Side-chain replacements in a nanobody against an actinomycete aminoacyl-tRNA hydrolase

The target is aminoacyl-tRNA hydrolase from Actinomycetes.

Target sequence: MSDLVVNDRLVIPAAELAERFSRSSGPGGQGVNTTESRVELSFDLLRSPSVPDSLRQRMLERLDRRLVNGVVTVAASDSRTQLANREAARNRLAALLRDAAAPPPPRRRPTKPSRGAKERRLAAKKHRSEIKKGRRGQIE

Starting nanobody, numbered sequentially along the chain: EVQLVESGGGLVQAGESLRLSCAASGSIADALLAGWYRQPPGKQREGVAAINIDGGTSYAESVKGRFAISKANAKNTVYLQMNSLRPEDTAVYYCKVWKDGREYWGQGTQVTVSS

Computed backbone of the complex, before any changes:
Amino acid sequence: MSDLVVNDRLVIPAAELAERFSRSSGPGGQGVNTTESRVELSFDLLRSPSVPDSLRQRMLERLDRRLVNGVVTVAASDSRTQLANREAARNRLAALLRDAAAPPPPRRRPTKPSRGAKERRLAAKKHRSEIKKGRRGQIE
Amino acid sequence: EVQLVESGGGLVQAGESLRLSCAASGSIADALLAGWYRQPPGKQREGVAAINIDGGTSYAESVKGRFAISKANAKNTVYLQMNSLRPEDTAVYYCKVWKDGREYWGQGTQVTVSS
């Protein structure tokens, strides 16, 4: 198992990743999946020494409901092979951590409203906030 | 480009210690991560220990309390102190450095622990 590259500033060492394998649940009866093709991949975000403290707090807040005792776990079972599900679980974990680690969007001031601002249904009520679009990942 | 050369491997008895060294051809002070990985006979390569740019360390459960990673930035060298060695620690040990978005590997050094 290799290190998990999250972004250019965060790489999770393989030693901090835990894989578990299980059989996929399926309709009961014989002939149902007897291989251990389901993959769970876990990372202890709360306690990882590889995550800078300044970044950790943001990631913990953004992942809050996906953590159990500070641990994020993803699962993959859509493929028939364990190998494909391992790759899928790794990609899901990396994407989840990358999104959680992303900086807030830069403040835009200029020149034109975004396309979404034009298409908003709130012509009547949100007249003040319409210009400050770009708030999807912002928290205050 | 960074070249990595491991040394310090060998044949030892169970319970003994070894210290592995990884000499880098360039600066490791700005490496995001440096680590040791091992490939036991007939098995896939696995992570053993890592040290990040801020000095934080991580260890595989099988080596916690027995192995210690460190680095000397002034010597461009990463170390792995391996205490209380067991036959299960027998493997080729590789050094890795992650720097400037790139991954660099050494050629490996053999560690053999006899009972």

Every structure and every effect on binding described here was computed, and none was measured in an experiment.

1. The double replacement L33V and Y59L was predicted to be damaging. The binder's Leu33, in CDR1, rested against Pro13 in a target loop, and valine kept that contact. Tyr59, in CDR2, only grazed the target's Ala15, as did the leucine that replaced it. Valine is shorter than leucine and may have filled the space beside the proline ring less well, but the loss could not be assigned to either replacement alone. The starting design remained the current lead.

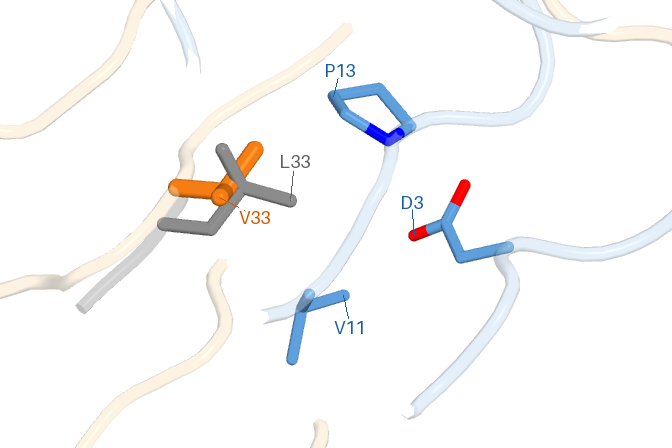
The L33V replacement is shown with target residues Asp3, Val11 and Pro13, with the old side chain in gray, the new one in orange and the target's residues in blue. Dashes in these pictures mark polar contacts in a single prediction; a bond that most other predictions lack is treated as absent in the text.

2. On its own, S58A in CDR2 was also damaging to predicted binding. The binder's Ser58 lay against Glu16, on a target helix, and formed a hydrogen bond with it. Alanine preserved the contact but had no hydroxyl to offer the carboxylate. In this setting, the lost hydrogen bond was the likely cost, and serine was retained.

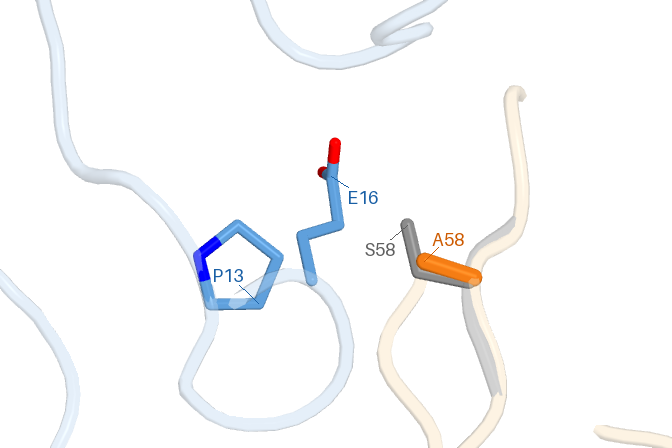
S58A is shown beside the target's Pro13 and Glu16, with the old binder superimposed on the new pose.

3. The CDR3 replacement W98Y was predicted to be advantageous. The binder's Trp98 covered Val5 and Val11, both in target strands, and tyrosine covered the same residues. An aromatic ring suits such a nonpolar patch, and the smaller ring may have fitted it more comfortably, although the unchanged partners did not explain the gain. This mutant became the current lead.

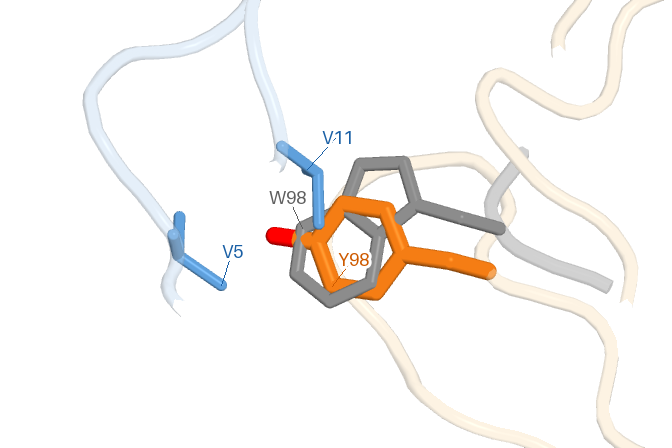
W98Y is shown with the target's Val5 and Val11.

4. Combining L33K with G56F was predicted to be severely damaging. In the current lead, Leu33 met the target's Pro13, and Gly56 of CDR2 just brushed the target's Pro49. The mutant could not be placed reliably on the target, so its contacts were unknown. Lysine may have brought a charge into a nonpolar contact, while phenylalanine may have crowded the target or strained a loop that relied on glycine's flexibility. Either could have sufficed, and neither was kept.

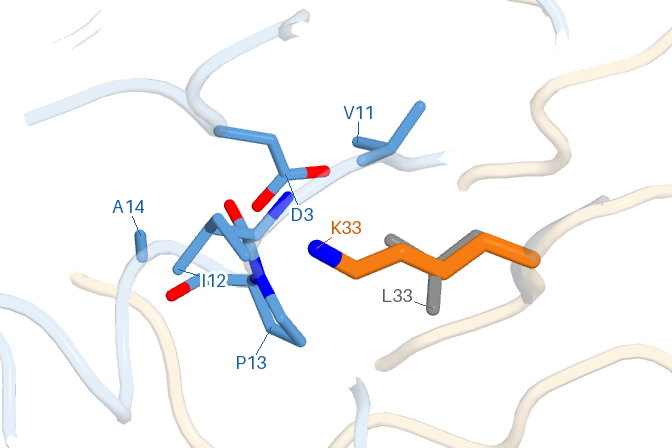
L33K is shown near the target's Asp3, Val11, Ile12, Pro13 and Ala14, with the mutant superimposed on the earlier design's pose.

5. The CDR2 pair N52I and Y59E was predicted to be tolerated, with little change in binding. The binder's Asn52 had formed a hydrogen bond with the backbone of the target's Pro49, whereas isoleucine leaned against the neighboring Ser50. Glutamate at binder position 59 stayed at the margin of the target's Ala15. New packing may have compensated for the lost hydrogen bond, or the two replacements may have offset each other. With nothing gained, the current lead stood.

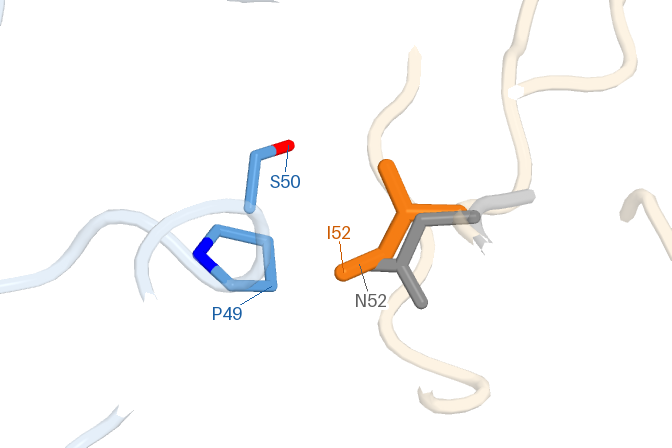
N52I is shown with the target's Pro49 and Ser50.

6. A heavy loss of predicted binding followed the single CDR1 replacement L32K. The binder's Leu32 had nestled against Arg9 and Val11 of the target, and the lysine mutant yielded no dependable model of the complex. Leucine can pack against both a valine and the hydrocarbon stem of an arginine. Lysine would instead have brought a positive charge close to Arg9 and offered Val11 a poorer nonpolar partner, a plausible reason for the damage. Leu32 was retained.

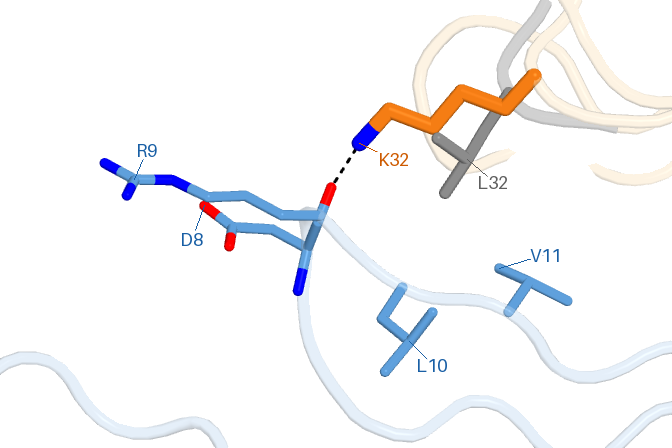
L32K is shown with the target's Asp8, Arg9, Leu10 and Val11.

7. The mutant L33I was predicted to be severely damaging. The binder's leucine had contacted the target's Pro13, but with isoleucine the binding arrangement became too uncertain to describe. These residues are isomers of similar hydrophobicity, and they differ in that isoleucine branches at the beta carbon, next to the backbone. The result suggested that this site depended on side-chain shape as well as nonpolar character. The current lead was unchanged.

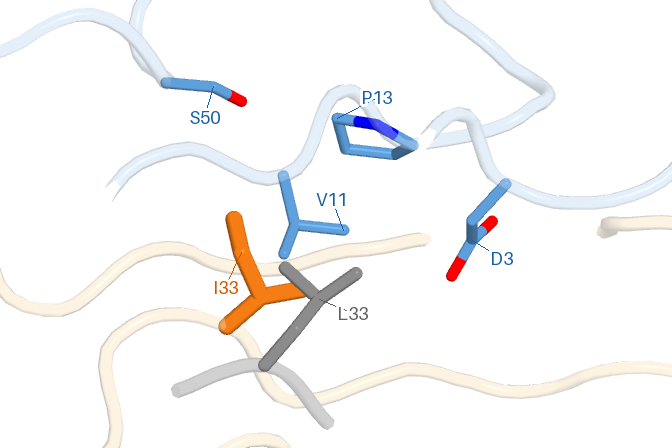
L33I is shown with the target's Asp3, Val11, Pro13 and Ser50.

8. Together, D54Y and G101S were predicted to be advantageous. The binder's Asp54, in CDR2, had made no lasting contact with the target. Tyrosine reached further, forming a hydrogen bond with the backbone of the target's Arg9 and lying against Pro52 in a separate target loop. It suited this spot because its ring can pack against proline while its hydroxyl meets a polar group. Binder position 101, in CDR3, had no persistent contact as either glycine or serine. The contacts thus pointed to Tyr54, although the replacements were not tested separately here. Both were carried into the current lead.

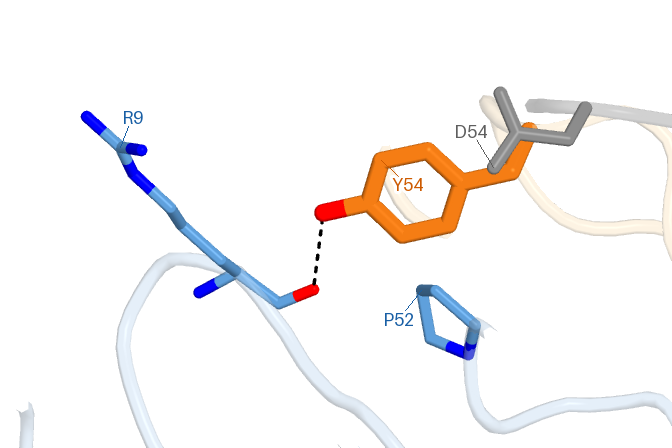
D54Y is shown with the target's Arg9 and Pro52.

9. The prediction for L33G with S58N was one of severe damage. In the current lead, Leu33 now touched the target's Asp3 and Val11 as well as Pro13, while Ser58 lay against Pro13 and Glu16 and kept its hydrogen bond to Glu16. No convincing complex emerged for the mutant. Glycine removed a well-surrounded side chain and probably left a gap, and asparagine may have been too bulky for the serine's place. Their separate effects were unresolved, and both were discarded.

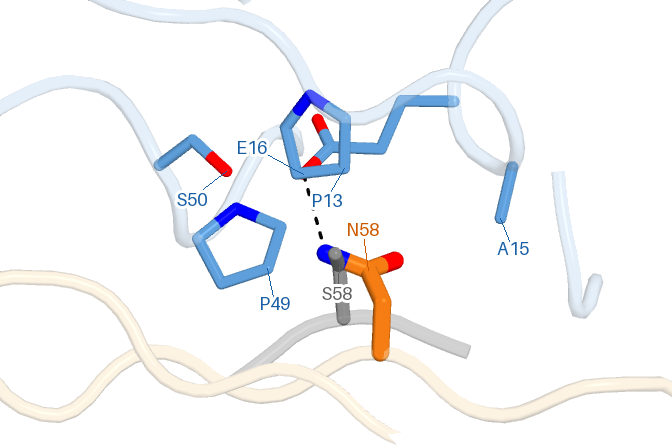
S58N is shown with the target's Pro13, Ala15, Glu16, Pro49 and Ser50.

10. L33P was predicted to be damaging. Proline at this binder position still touched the target's Val11 but lost leucine's contacts with Asp3 and Pro13. Its side chain folds back onto its own backbone, so it presumably lacked the reach to span these residues, and it may also have constrained CDR1. The current lead kept Leu33.

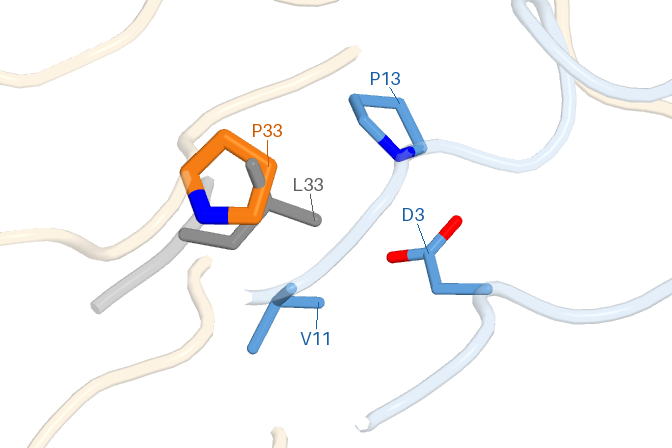
L33P is shown with the target's Asp3, Val11 and Pro13.

11. Predicted binding was essentially unchanged by Y59D, which was tolerated. Like the binder's tyrosine before it, aspartate made only glancing contact with the target's Ala15. That a small acid could stand in for a large aromatic residue suggested that this position sat at the rim of the interface, where a charge could remain in water. The replacement was not carried forward.

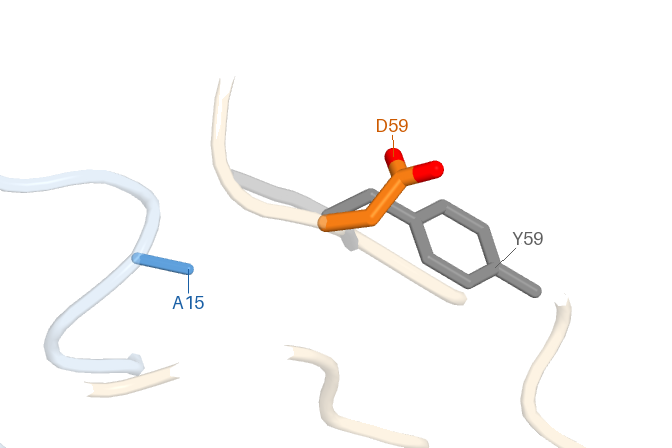
Y59D is shown with the target's Ala15.

12. The double reversion Y54D and Y98W was predicted to be strongly damaging. Aspartate at binder position 54 gave up the hydrogen bond to the target's Arg9 backbone and the contact with Pro52, while Trp98 still covered the target's Val5 and Val11. Elsewhere, the binder's Leu33 lost touch with the target's Asp3, and the binder's Glu103 came close to that same aspartate, bringing negative charges together. Because Ser101 was still present, it evidently could not sustain the earlier gains alone. The result supported the two tyrosines as a pair, and both stayed in the current lead.

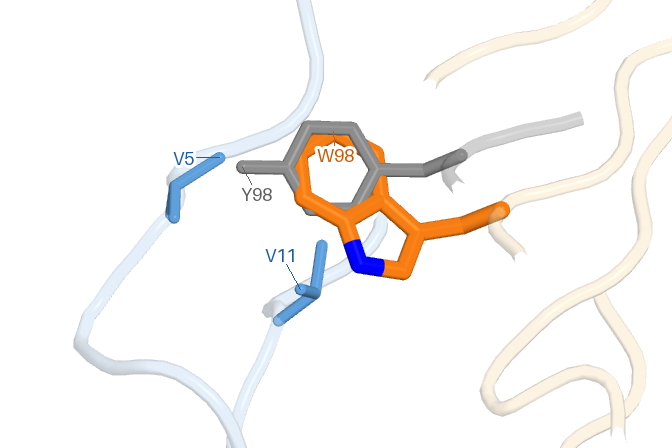
Y98W is shown with the target's Val5 and Val11.

13. For L32Y, the predicted effect was damaging. The binder's Leu32 lay against the target's Arg9, Leu10 and Val11. Tyrosine kept these partners and added a hydrogen bond to the Arg9 backbone, so the contacts alone did not account for the loss. The rigid ring may have fitted less well than leucine, or crowded the region where the binder's Tyr54 already engaged Arg9. An extra hydrogen bond was no guarantee of improvement, and leucine was retained.

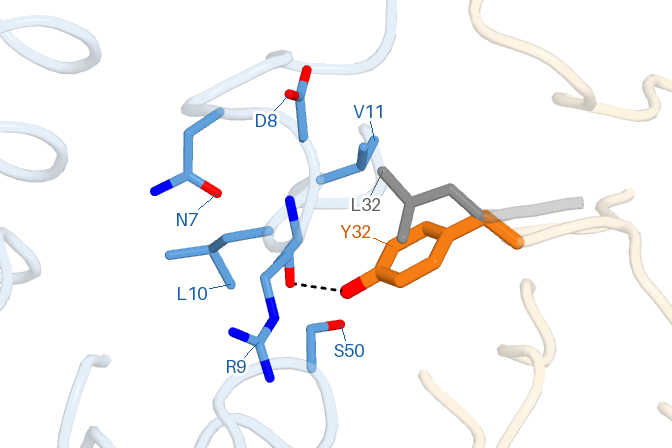
L32Y is shown with the target's Asn7, Asp8, Arg9, Leu10, Val11 and Ser50.

14. Pairing S58A with Y59F was predicted to be advantageous. The binder's Ala58 lost the hydrogen bond to the target's Glu16 but stayed against Pro13 and Glu16, and Phe59 skimmed the target's Ala15 much as tyrosine had. These contacts offered no clear reason for the gain. S58A alone had been damaging in the starting design, so the difference may have come from Phe59 or from the replacements acquired since. One possibility was that a methyl group suited position 58 once it lay against Pro13. Both replacements entered the current lead.

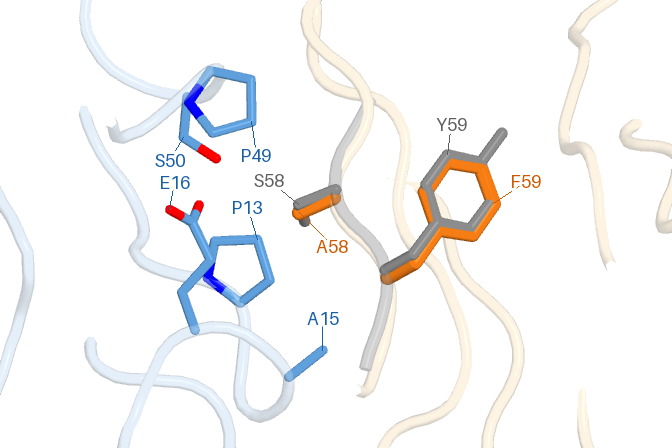
S58A and Y59F are shown with the target's Pro13, Ala15, Glu16, Pro49 and Ser50.

15. The combination of L32M and Y54N was predicted to be severely damaging. The binder's Met32 touched the target's Arg9 but no longer Leu10 or Val11, and Asn54 preserved neither the hydrogen bond to the Arg9 backbone nor the contact with the target's Pro52. The binder also appeared to shift. Its Leu33 left Val11, its Ala58 left Pro13, and its Asn52 switched backbone partners from Ser50 to Pro49. Its Glu103 again approached the target's Asp3, and a new hydrogen bond from framework Gln44 to the target's Arg86 did not make up for the losses. Weakening both binder contacts around Arg9 probably loosened the whole arrangement, and neither replacement was kept.

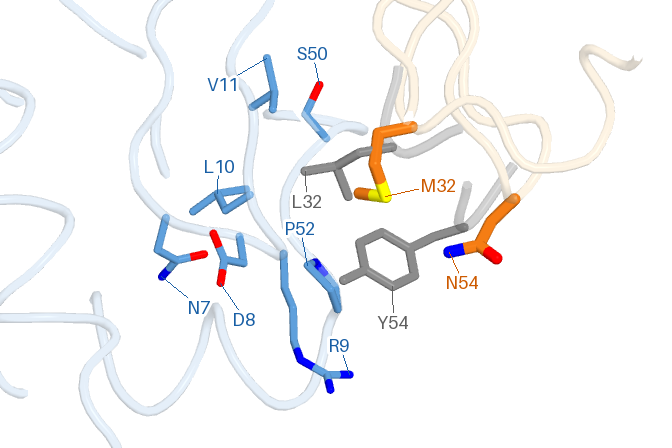
L32M and Y54N are shown with the target's Asn7, Asp8, Arg9, Leu10, Val11, Ser50 and Pro52.

The best design was mutant 14, which carried D54Y, S58A, Y59F, W98Y and G101S. It was predicted to bind far better than the starting nanobody, and its interface was modelled with confidence.

Final sequence: EVQLVESGGGLVQAGESLRLSCAASGSIADALLAGWYRQPPGKQREGVAAINIYGGTAFAESVKGRFAISKANAKNTVYLQMNSLRPEDTAVYYCKVYKDSREYWGQGTQVTVSS

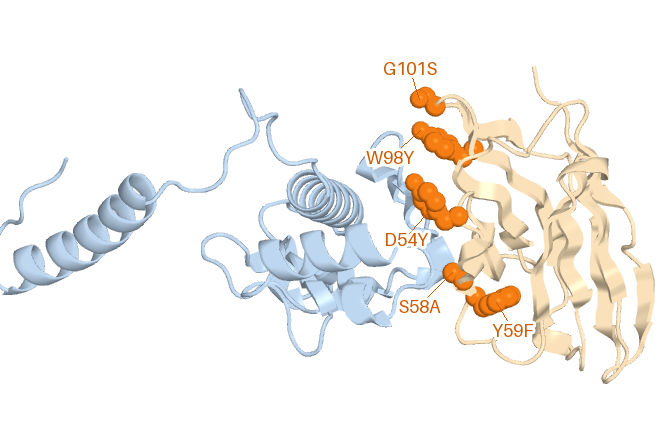
The whole final complex is shown with the target in pale blue, the binder in pale orange and the side chains that differ from the start as orange spheres.

For this target, the predictions favored close nonpolar cover of Val5, Leu10, Val11 and Pro13. The binder supplied it through leucines at positions 32 and 33 and an aromatic ring at 98, where tyrosine was preferred to tryptophan, with Ala50 also resting against Pro13. Tyrosine was favored at binder position 54, where it linked the target's Arg9 backbone to Pro52. Position 58 appeared to suit a small residue beside the target's Pro13 and Glu16, with the choice of serine or alanine depending on context. Position 59 accepted varied chemistry, and Asn52, which bonded to the target's Ser50 backbone, seemed replaceable.

In the final model, the target's Asp3 was held by a salt bridge from the binder's Lys96 and a hydrogen bond from framework Tyr37, while the binder's Arg45 paired backbone to backbone with the target's Met1. These binder positions were never varied, so their importance remained untested. The predictions argued against lysine or tyrosine at binder position 32 and against isoleucine or proline at 33, and every other mutant that disturbed either leucine also fared worse. They likewise disfavored designs with a short polar residue at 54, which tended to leave the binder's Glu103 close to the like charge of the target's Asp3.